Mutating a minibinder against an FTP domain-containing protein

The target was an FTP domain-containing protein from an Acidobacteriota bacterium, possibly a single domain of it: MLLLLAGISAKLLAQDQKSPNHEERAKAVNVVRLINTAELWYNKGTTTKNGEIDAHGRYASWDELNNSGVLKTVQSQLAMVKDLQVSAKPEVIQGYHLDLLVSADGKSYSVALHDTRDGDGLFSVFSDQNGIIFLGSPL

The starting design was a 69-residue minibinder: MTRFRYEAIITAANLRRFIRQLREDNPEEAAKAEKEIEAMGLEDDELVYVTIDGENPRERIRFRLRRVR

In silico complex, binder last:
């Protein structure tokens, strides 16, 4: 379950210490957690305190996640993502661009958030349907 | 096209699952990673630092693994 894969990468982010970028980077990681959970619930369905989400049998595009309401449902159930303000635009949070790609058969996806500030992509967050979250720095 | 060094700290169990999925996409690199993790002798709940260079972790993988204490 992707919910059980929350955050050994959080240790790497905590090692980012008291960097002025730490809060923004932690937010980006939590956006990826939100997307991973939403994709799981969209694909496989789930039961929440407020009802059921039907299984779609495939992973969703960003537009489909937004239009289905599943993002809001995940936020209502998971405290760590509850207060995220996520835009439907490609800049899903300030300073980060989302690349969400779903395979043609709908059986896999990849998600990346790329830091767009100061000409740089100094930081990236990547995950896929396996739920492992990687933190990236440029080579 | 920017190349990144991707890092994670994950359990050995989760890393084995990721490597199993990787067999479908990149069997040669998955085989290398399997040998490396086997040689480390990790219990399922032990943590591993993983670094992977590339555009994303699934396409071009050079694993660097070490035990986390």
């Amino acid at each position: 379950m992707l919910l059980l894969l929350a955050g050994i990468s959080a240790k790497l982010l905590a090692q980012d210490q008291k960097s002025p970028n730490h809060e923004e980077r932690a937010k980006a990681v939590n956006v990826v957690r939100l997307i991973n959970t939403a994709e799981l619930w969209y694909n496989k369905g789930t039961t929440t305190k407020n009802g059921e989400i039907d299984a779609h049998g495939r992973y969703a595009s960003w537009d489909e996640l937004n239009n289905s309401g599943v993002l809001k449902t995940v936020q209502s159930q998971l405290a760590m993502v509850k207060d995220l303000q996520v835009s439907a635009k490609p800049e899903v949070i300030q300073g980060y661009h989302l690349d969400l790609l779903v395979s043609a058969d709908g059986k896999s996806y990849s998600v990346a958030l790329h830091d767009t500030r100061d000409g740089d992509g100094l930081f990236s967050v990547f995950s896929d349907q396996n739920g492992i979250i990687f933190l990236g720095s440029p080579l | 096209m920017t190349r990144f060094r991707y890092e994670a700290i994950i359990t050995a169990a989760n890393l084995r699952r990721f490597i199993r999925q990787l067999r479908e996409d990149n069997p040669e690199e998955a085989a290398k990673a399997e040998k490396e993790i086997e040689a480390m002798g990790l219990e399922d709940d032990e943590l591993v630092y993983v670094t992977i260079d590339g555009e994303n972790p699934r396409e071009r993988i050079r694993f660097r693994l070490r035990r986390v204490r």

None of these binders was made or tested, so every structure and binding effect is a prediction.

The binder's first strand lay alongside a target strand, with the backbones of binder Arg3, Arg5 and Glu7 hydrogen-bonded to target Leu139, Ser137 and Leu135. Binder Phe4, Tyr6 and Ala8 covered a sheet surface that included target Ser124, Phe126, Phe134 and Gly136. From the binder's first helix, Phe18 met target Ile132 and Phe134, while a loop brought binder Arg58 to target Asp128. Each step was compared with the incumbent, the best design up to that point.

1. The predicted effect of R58E, in the binder's loop, was to weaken binding. Arg58 had formed a salt bridge with target Asp128 and a hydrogen bond to Gln129, whereas the variant could not be placed reliably. Repulsion between glutamate and Asp128 was a plausible cause. The starting design stayed.

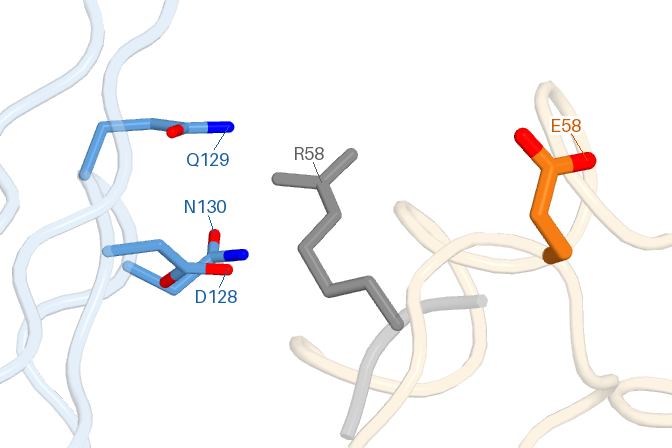
R58E overlaid on the earlier pose near target Asp128 and Gln129, with the old side chain gray, the new one orange and target residues blue. In every panel, a dashed line is a polar contact in that particular model; some don't hold up in repeat predictions, and the text doesn't count them.

2. Set against the incumbent, the R58Q variant was predicted to bind more weakly. Glutamine only grazed target Ser110, Phe126, Asp128 and Gln129, and binder Phe18 lost contact with target Phe134. A neutral amide cannot form a salt bridge, which suggested that the positive charge mattered. Arg58 was kept.

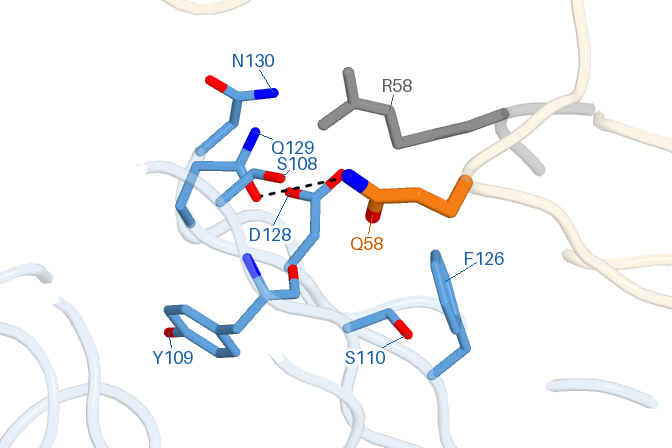
R58Q with target Ser110, Phe126, Asp128 and Gln129.

3. Carrying R5Q in its first strand, the binder formed a weaker modelled interaction than the incumbent did. Both residues made a backbone hydrogen bond with target Ser137 and rested against Leu139, so the local contacts did not explain the loss. Elsewhere, binder Thr2 and Arg3 gained packing while Arg17 and Asp53 lost contacts. The mutation was dropped.

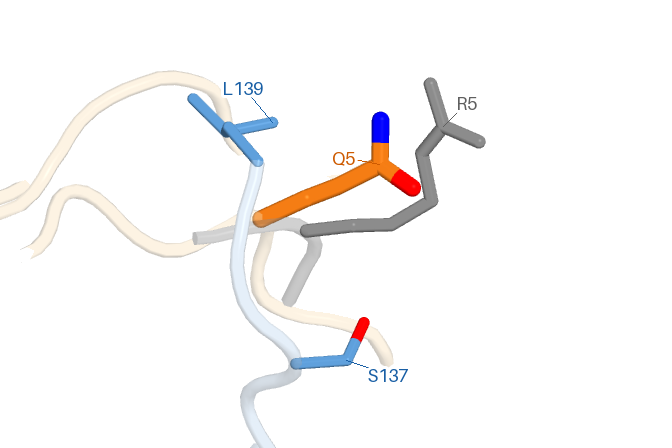
R5Q beside target Ser137 and Leu139.

4. Relative to the incumbent, F4Y in the first strand was expected to bind better. The ring stayed against target Ser124, Gly136 and Ser137 but exchanged Gly121 and Pro138 for His114. Tyrosine adds a hydroxyl to the same flat ring, which may have suited a site lined by histidine and serine. This variant became the incumbent.

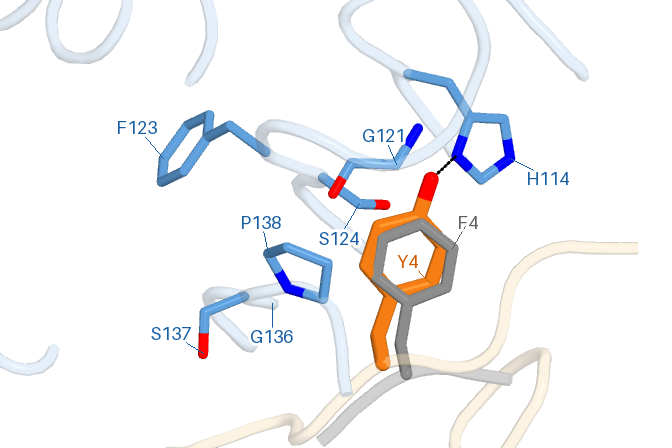
F4Y among target His114, Ser124, Gly136 and Ser137.

5. The next variant combined Y4F, R5K, R17Q and D53S. The computed verdict was a greatly impaired binder. Phe4 left target His114 for Leu122 and Phe123, while Lys5 preserved the contacts of arginine. Gln17, in the helix, lost the hydrogen bond to the backbone of target Asn130, and Ser53, in the second strand, no longer reached target Leu139. Undoing step 4 probably contributed, but the blame could not be divided. None was retained.

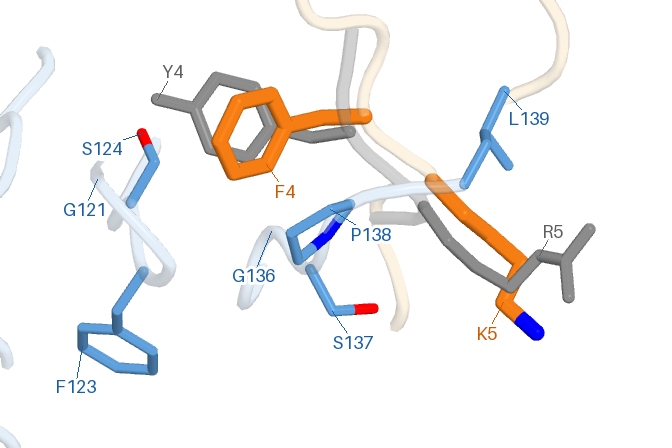
Y4F and R5K with target Phe123, Ser124, Ser137 and Leu139.

6. What T2R did to predicted binding was to leave it about as it was. Thr2, just ahead of the binder's first strand, had made no lasting contact. Arginine hydrogen-bonded to the backbone of target Asp120 and lay against Asp120 and Pro138. The cost of ordering a flexible side chain may have offset these gains. The incumbent stood.

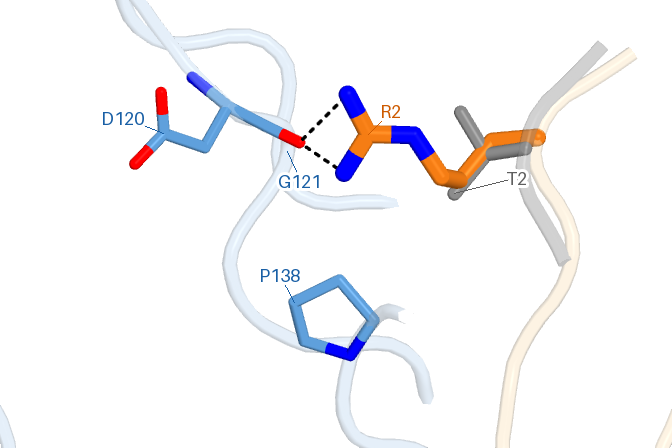
T2R near target Asp120, Gly121 and Pro138.

7. Compared directly, the F18V variant and the incumbent were predicted to bind about equally. The smaller helix residue still touched target Ile132 but traded Phe134 for Asn130. Among other shifts, binder Val50 reached target Phe134 and binder Ile52 reached target Phe126, perhaps compensating for the missing ring. Phe18 stayed.

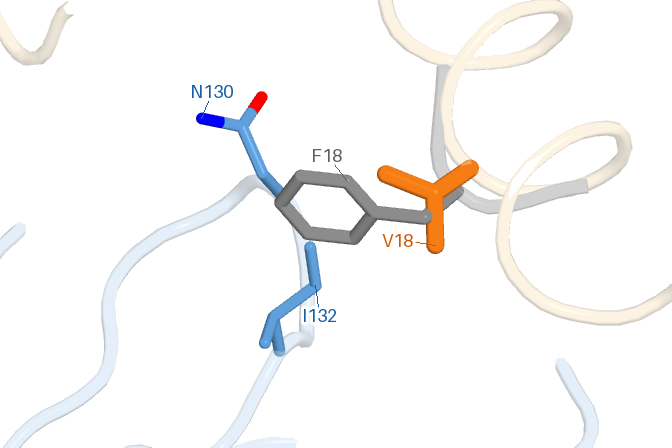
F18V by target Asn130 and Ile132, with the old binder overlaid on the new pose.

8. With A8I in the first strand, the binder's modelled interaction was far weaker than the incumbent's. Ala8 had sat against target Phe134, and the variant had no dependable pose. A branched side chain may have been too bulky for a space that suited a methyl group. Alanine was kept.

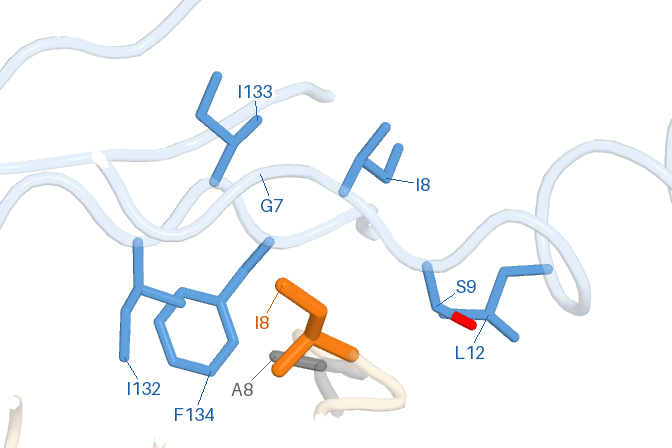
A8I with target Leu12, Ile132, Ile133 and Phe134.

9. Relative to the incumbent, a variant with Y4L, R5I, A8Y and R58L was expected to bind far worse. The binder shifted: the backbone of Ile5 paired with target Leu139 in place of Ser137, and Leu4 only brushed target Pro138. Tyr8 occupied the patch around target Ser124 and Phe126 where binder Tyr6 had been, suggesting that the strand had slipped out of register. Leu58 found new packing around target Leu101 but gave up the salt bridge. No single cause was isolated, and the set was discarded.

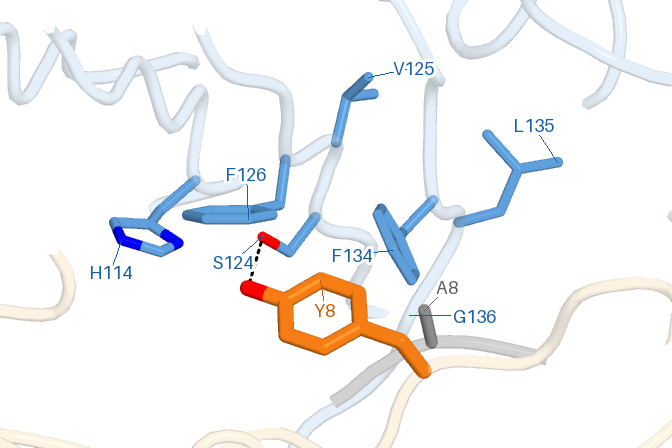
A8Y with target Ser124, Phe126 and Phe134, the old binder overlaid on the new pose.

10. R58Q came up again, now alongside Tyr4, and the prediction was an impaired binder. In the incumbent, Arg58 leaned on target Phe126 and paired with Asp128. Glutamine kept the former contact and hydrogen-bonded to target Ser110, but this apparently did not replace the charge pair. Binder Arg17 and Phe18 also lost contacts. Arg58 remained.

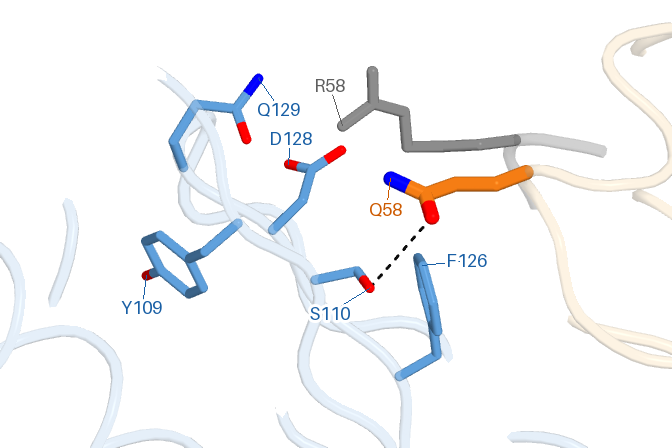
R58Q near target Ser110, Phe126 and Asp128.

11. Together, R3E, Y4E, Q21V and I52V greatly weakened predicted binding. The variant could not be positioned with confidence. In the incumbent, Arg3 had paired through its backbone with target Leu139, Tyr4 had covered target His114 and Ser124, Gln21 had hydrogen-bonded to target Gln129 and Asn130, and Ile52 had touched target Phe134. Losing an aromatic ring and helix hydrogen bonds at once may have been too costly. The incumbent was unchanged.

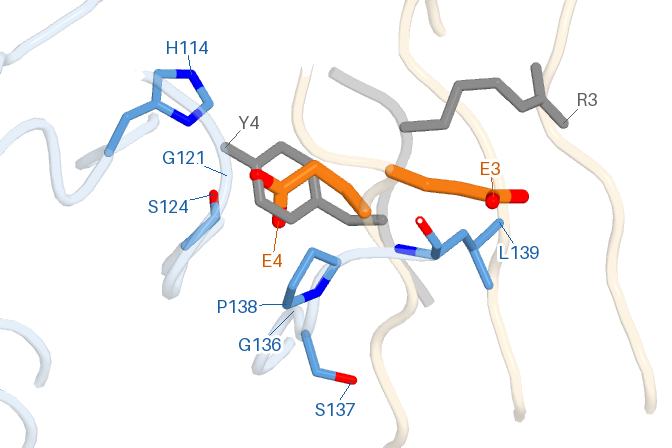
Y4E and R3E overlaid on the earlier pose, with target His114, Ser124 and Leu139.

12. Against the incumbent, the variant with T2R, Y6W, E7K and I9V was predicted to bind more tightly. Trp6 lacked the tyrosine's hydrogen bond to target Ser124 but kept its packing and spread onto Val125 and Leu135. Lys7 retained the backbone bond to target Leu135 and reached Leu12 in a target helix. Val9 met target Ile8 and Leu12, where isoleucine had only skimmed Ser9, and Arg2 again found the backbone of target Asp120. T2R alone had been neutral, which pointed to the other mutations without separating them. All four entered the new incumbent.

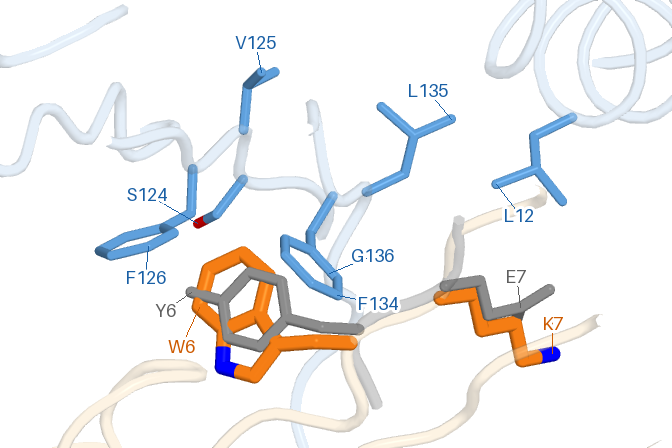
Y6W and E7K with target Leu12, Ser124, Phe126, Phe134 and Leu135.

13. Carrying V9A, the binder had a weaker computed interaction than the incumbent. Valine, in the first strand, had touched target Ile8 and Leu12, whereas alanine reached only Leu12. The shorter side chain probably buried less of that nonpolar helix surface. Val9 stayed.

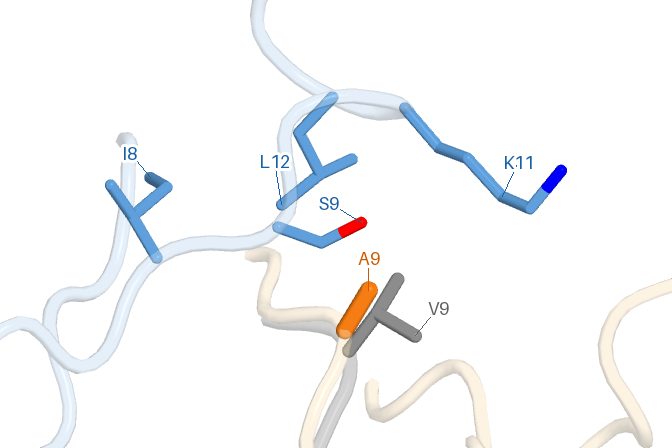
V9A facing target Ile8 and Leu12.

14. Relative to the incumbent, the reversal W6Y was expected to bind worse. Tyrosine recovered its hydrogen bond to target Ser124 but gave up Val125 and Leu135, and binder Tyr4 lost a hydrogen bond to target His114. This isolated tryptophan as a contributor to the gain in step 12, probably because its larger ring covered more of the sheet. Trp6 was kept.

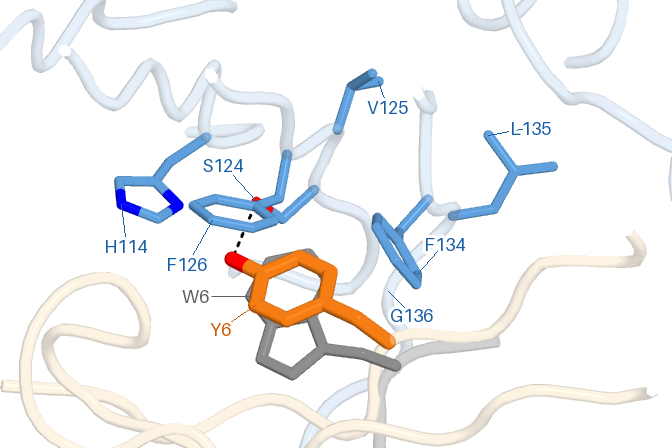
W6Y over target Ser124, Val125, Phe126, Phe134 and Leu135.

15. For the combination of Y4M, R5F, F18N and Q21E, the predicted verdict was a severely impaired binder. No trustworthy pose emerged, leaving only the old contacts to reason from. The mutations removed the rings that had met target His114 and Ile132, altered the side chain over target Leu139, and put a charge where Gln21 had bonded to target Gln129 and Asn130. Any of these could have contributed, and none was carried forward.

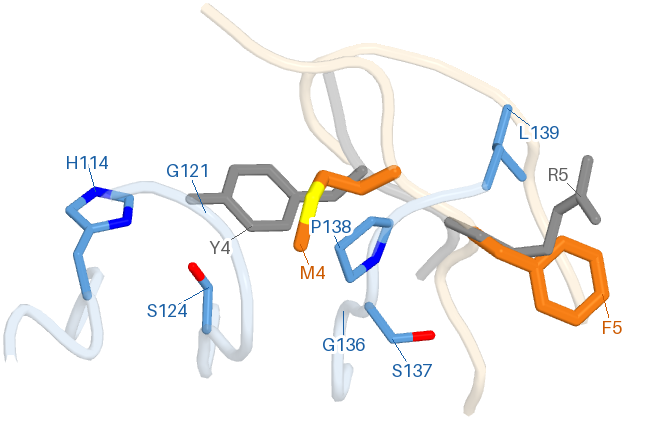
Y4M and R5F overlaid on the earlier pose, with target His114, Ser124, Ser137 and Leu139.

16. The predicted effect of P57D, in the binder's loop, was to strengthen binding. Proline had rested on target Phe126 and Phe134, while aspartate merely brushed Ser110, so its own contacts did not explain the gain. Elsewhere, binder Trp6 gained a hydrogen bond to target Ser124, and binder Phe18 and Val50 reached target Asp128 and Phe134, respectively, although some packing on target Leu12, Val125 and Leu139 was lost. Removing the rigid proline may have let the interface settle differently. This variant became the incumbent.

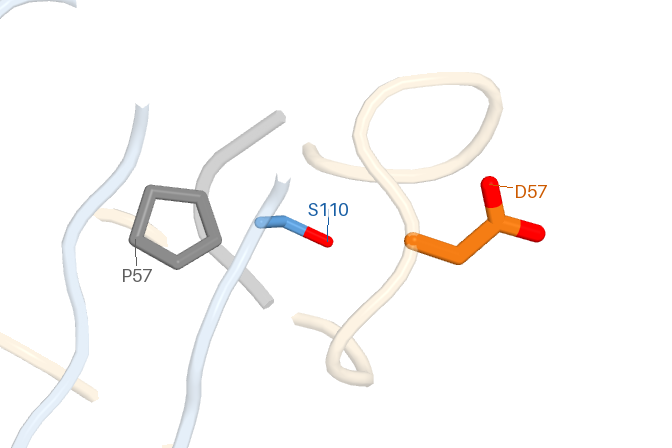
P57D near target Ser110, with the old binder overlaid on the new pose.

The best design overall carried T2R, F4Y, Y6W, E7K, I9V and P57D. It had a confidently modelled interface and was predicted to bind far better than the start.

Final sequence: MRRYRWKAVITAANLRRFIRQLREDNPEEAAKAEKEIEAMGLEDDELVYVTIDGENDRERIRFRLRRVR

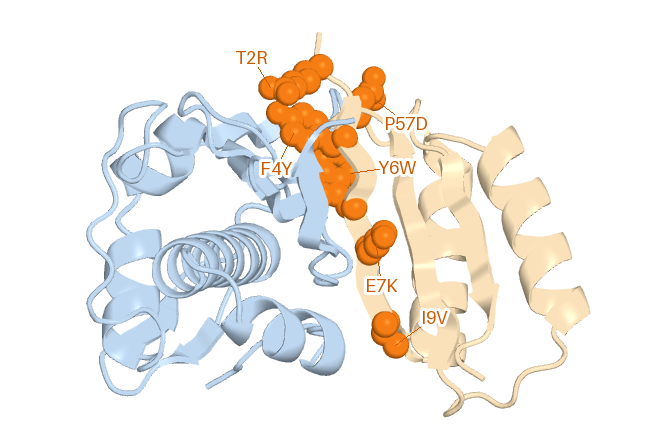
The final complex, with the target pale blue, the binder pale orange and side chains that differ from the start as orange spheres.

For this target, the predictions favored a binder strand whose positions 3, 5 and 7 paired through the backbone with target Leu139, Ser137 and Leu135. Along it, they preferred tyrosine at position 4 beside target His114, arginine over glutamine at 5, tryptophan at 6 across the sheet, a small alanine at 8 against target Phe134, and valine over alanine at 9.

In the binder's loop, they favored arginine at 58 opposite target Asp128, and aspartate over proline at 57. Nonpolar binder residues Ile10, Phe18, Val50 and Ile52 covered the patch formed by target Phe126, Ile132 and Phe134, with valine tolerated at 18. Binder Gln21, Asp25 and Asn56 supplied hydrogen bonds in the final model, though none was tested alone. The predictions argued against removing the positive charge at 58, adding bulk at 8, or adopting combinations that stripped the tyrosine from 4.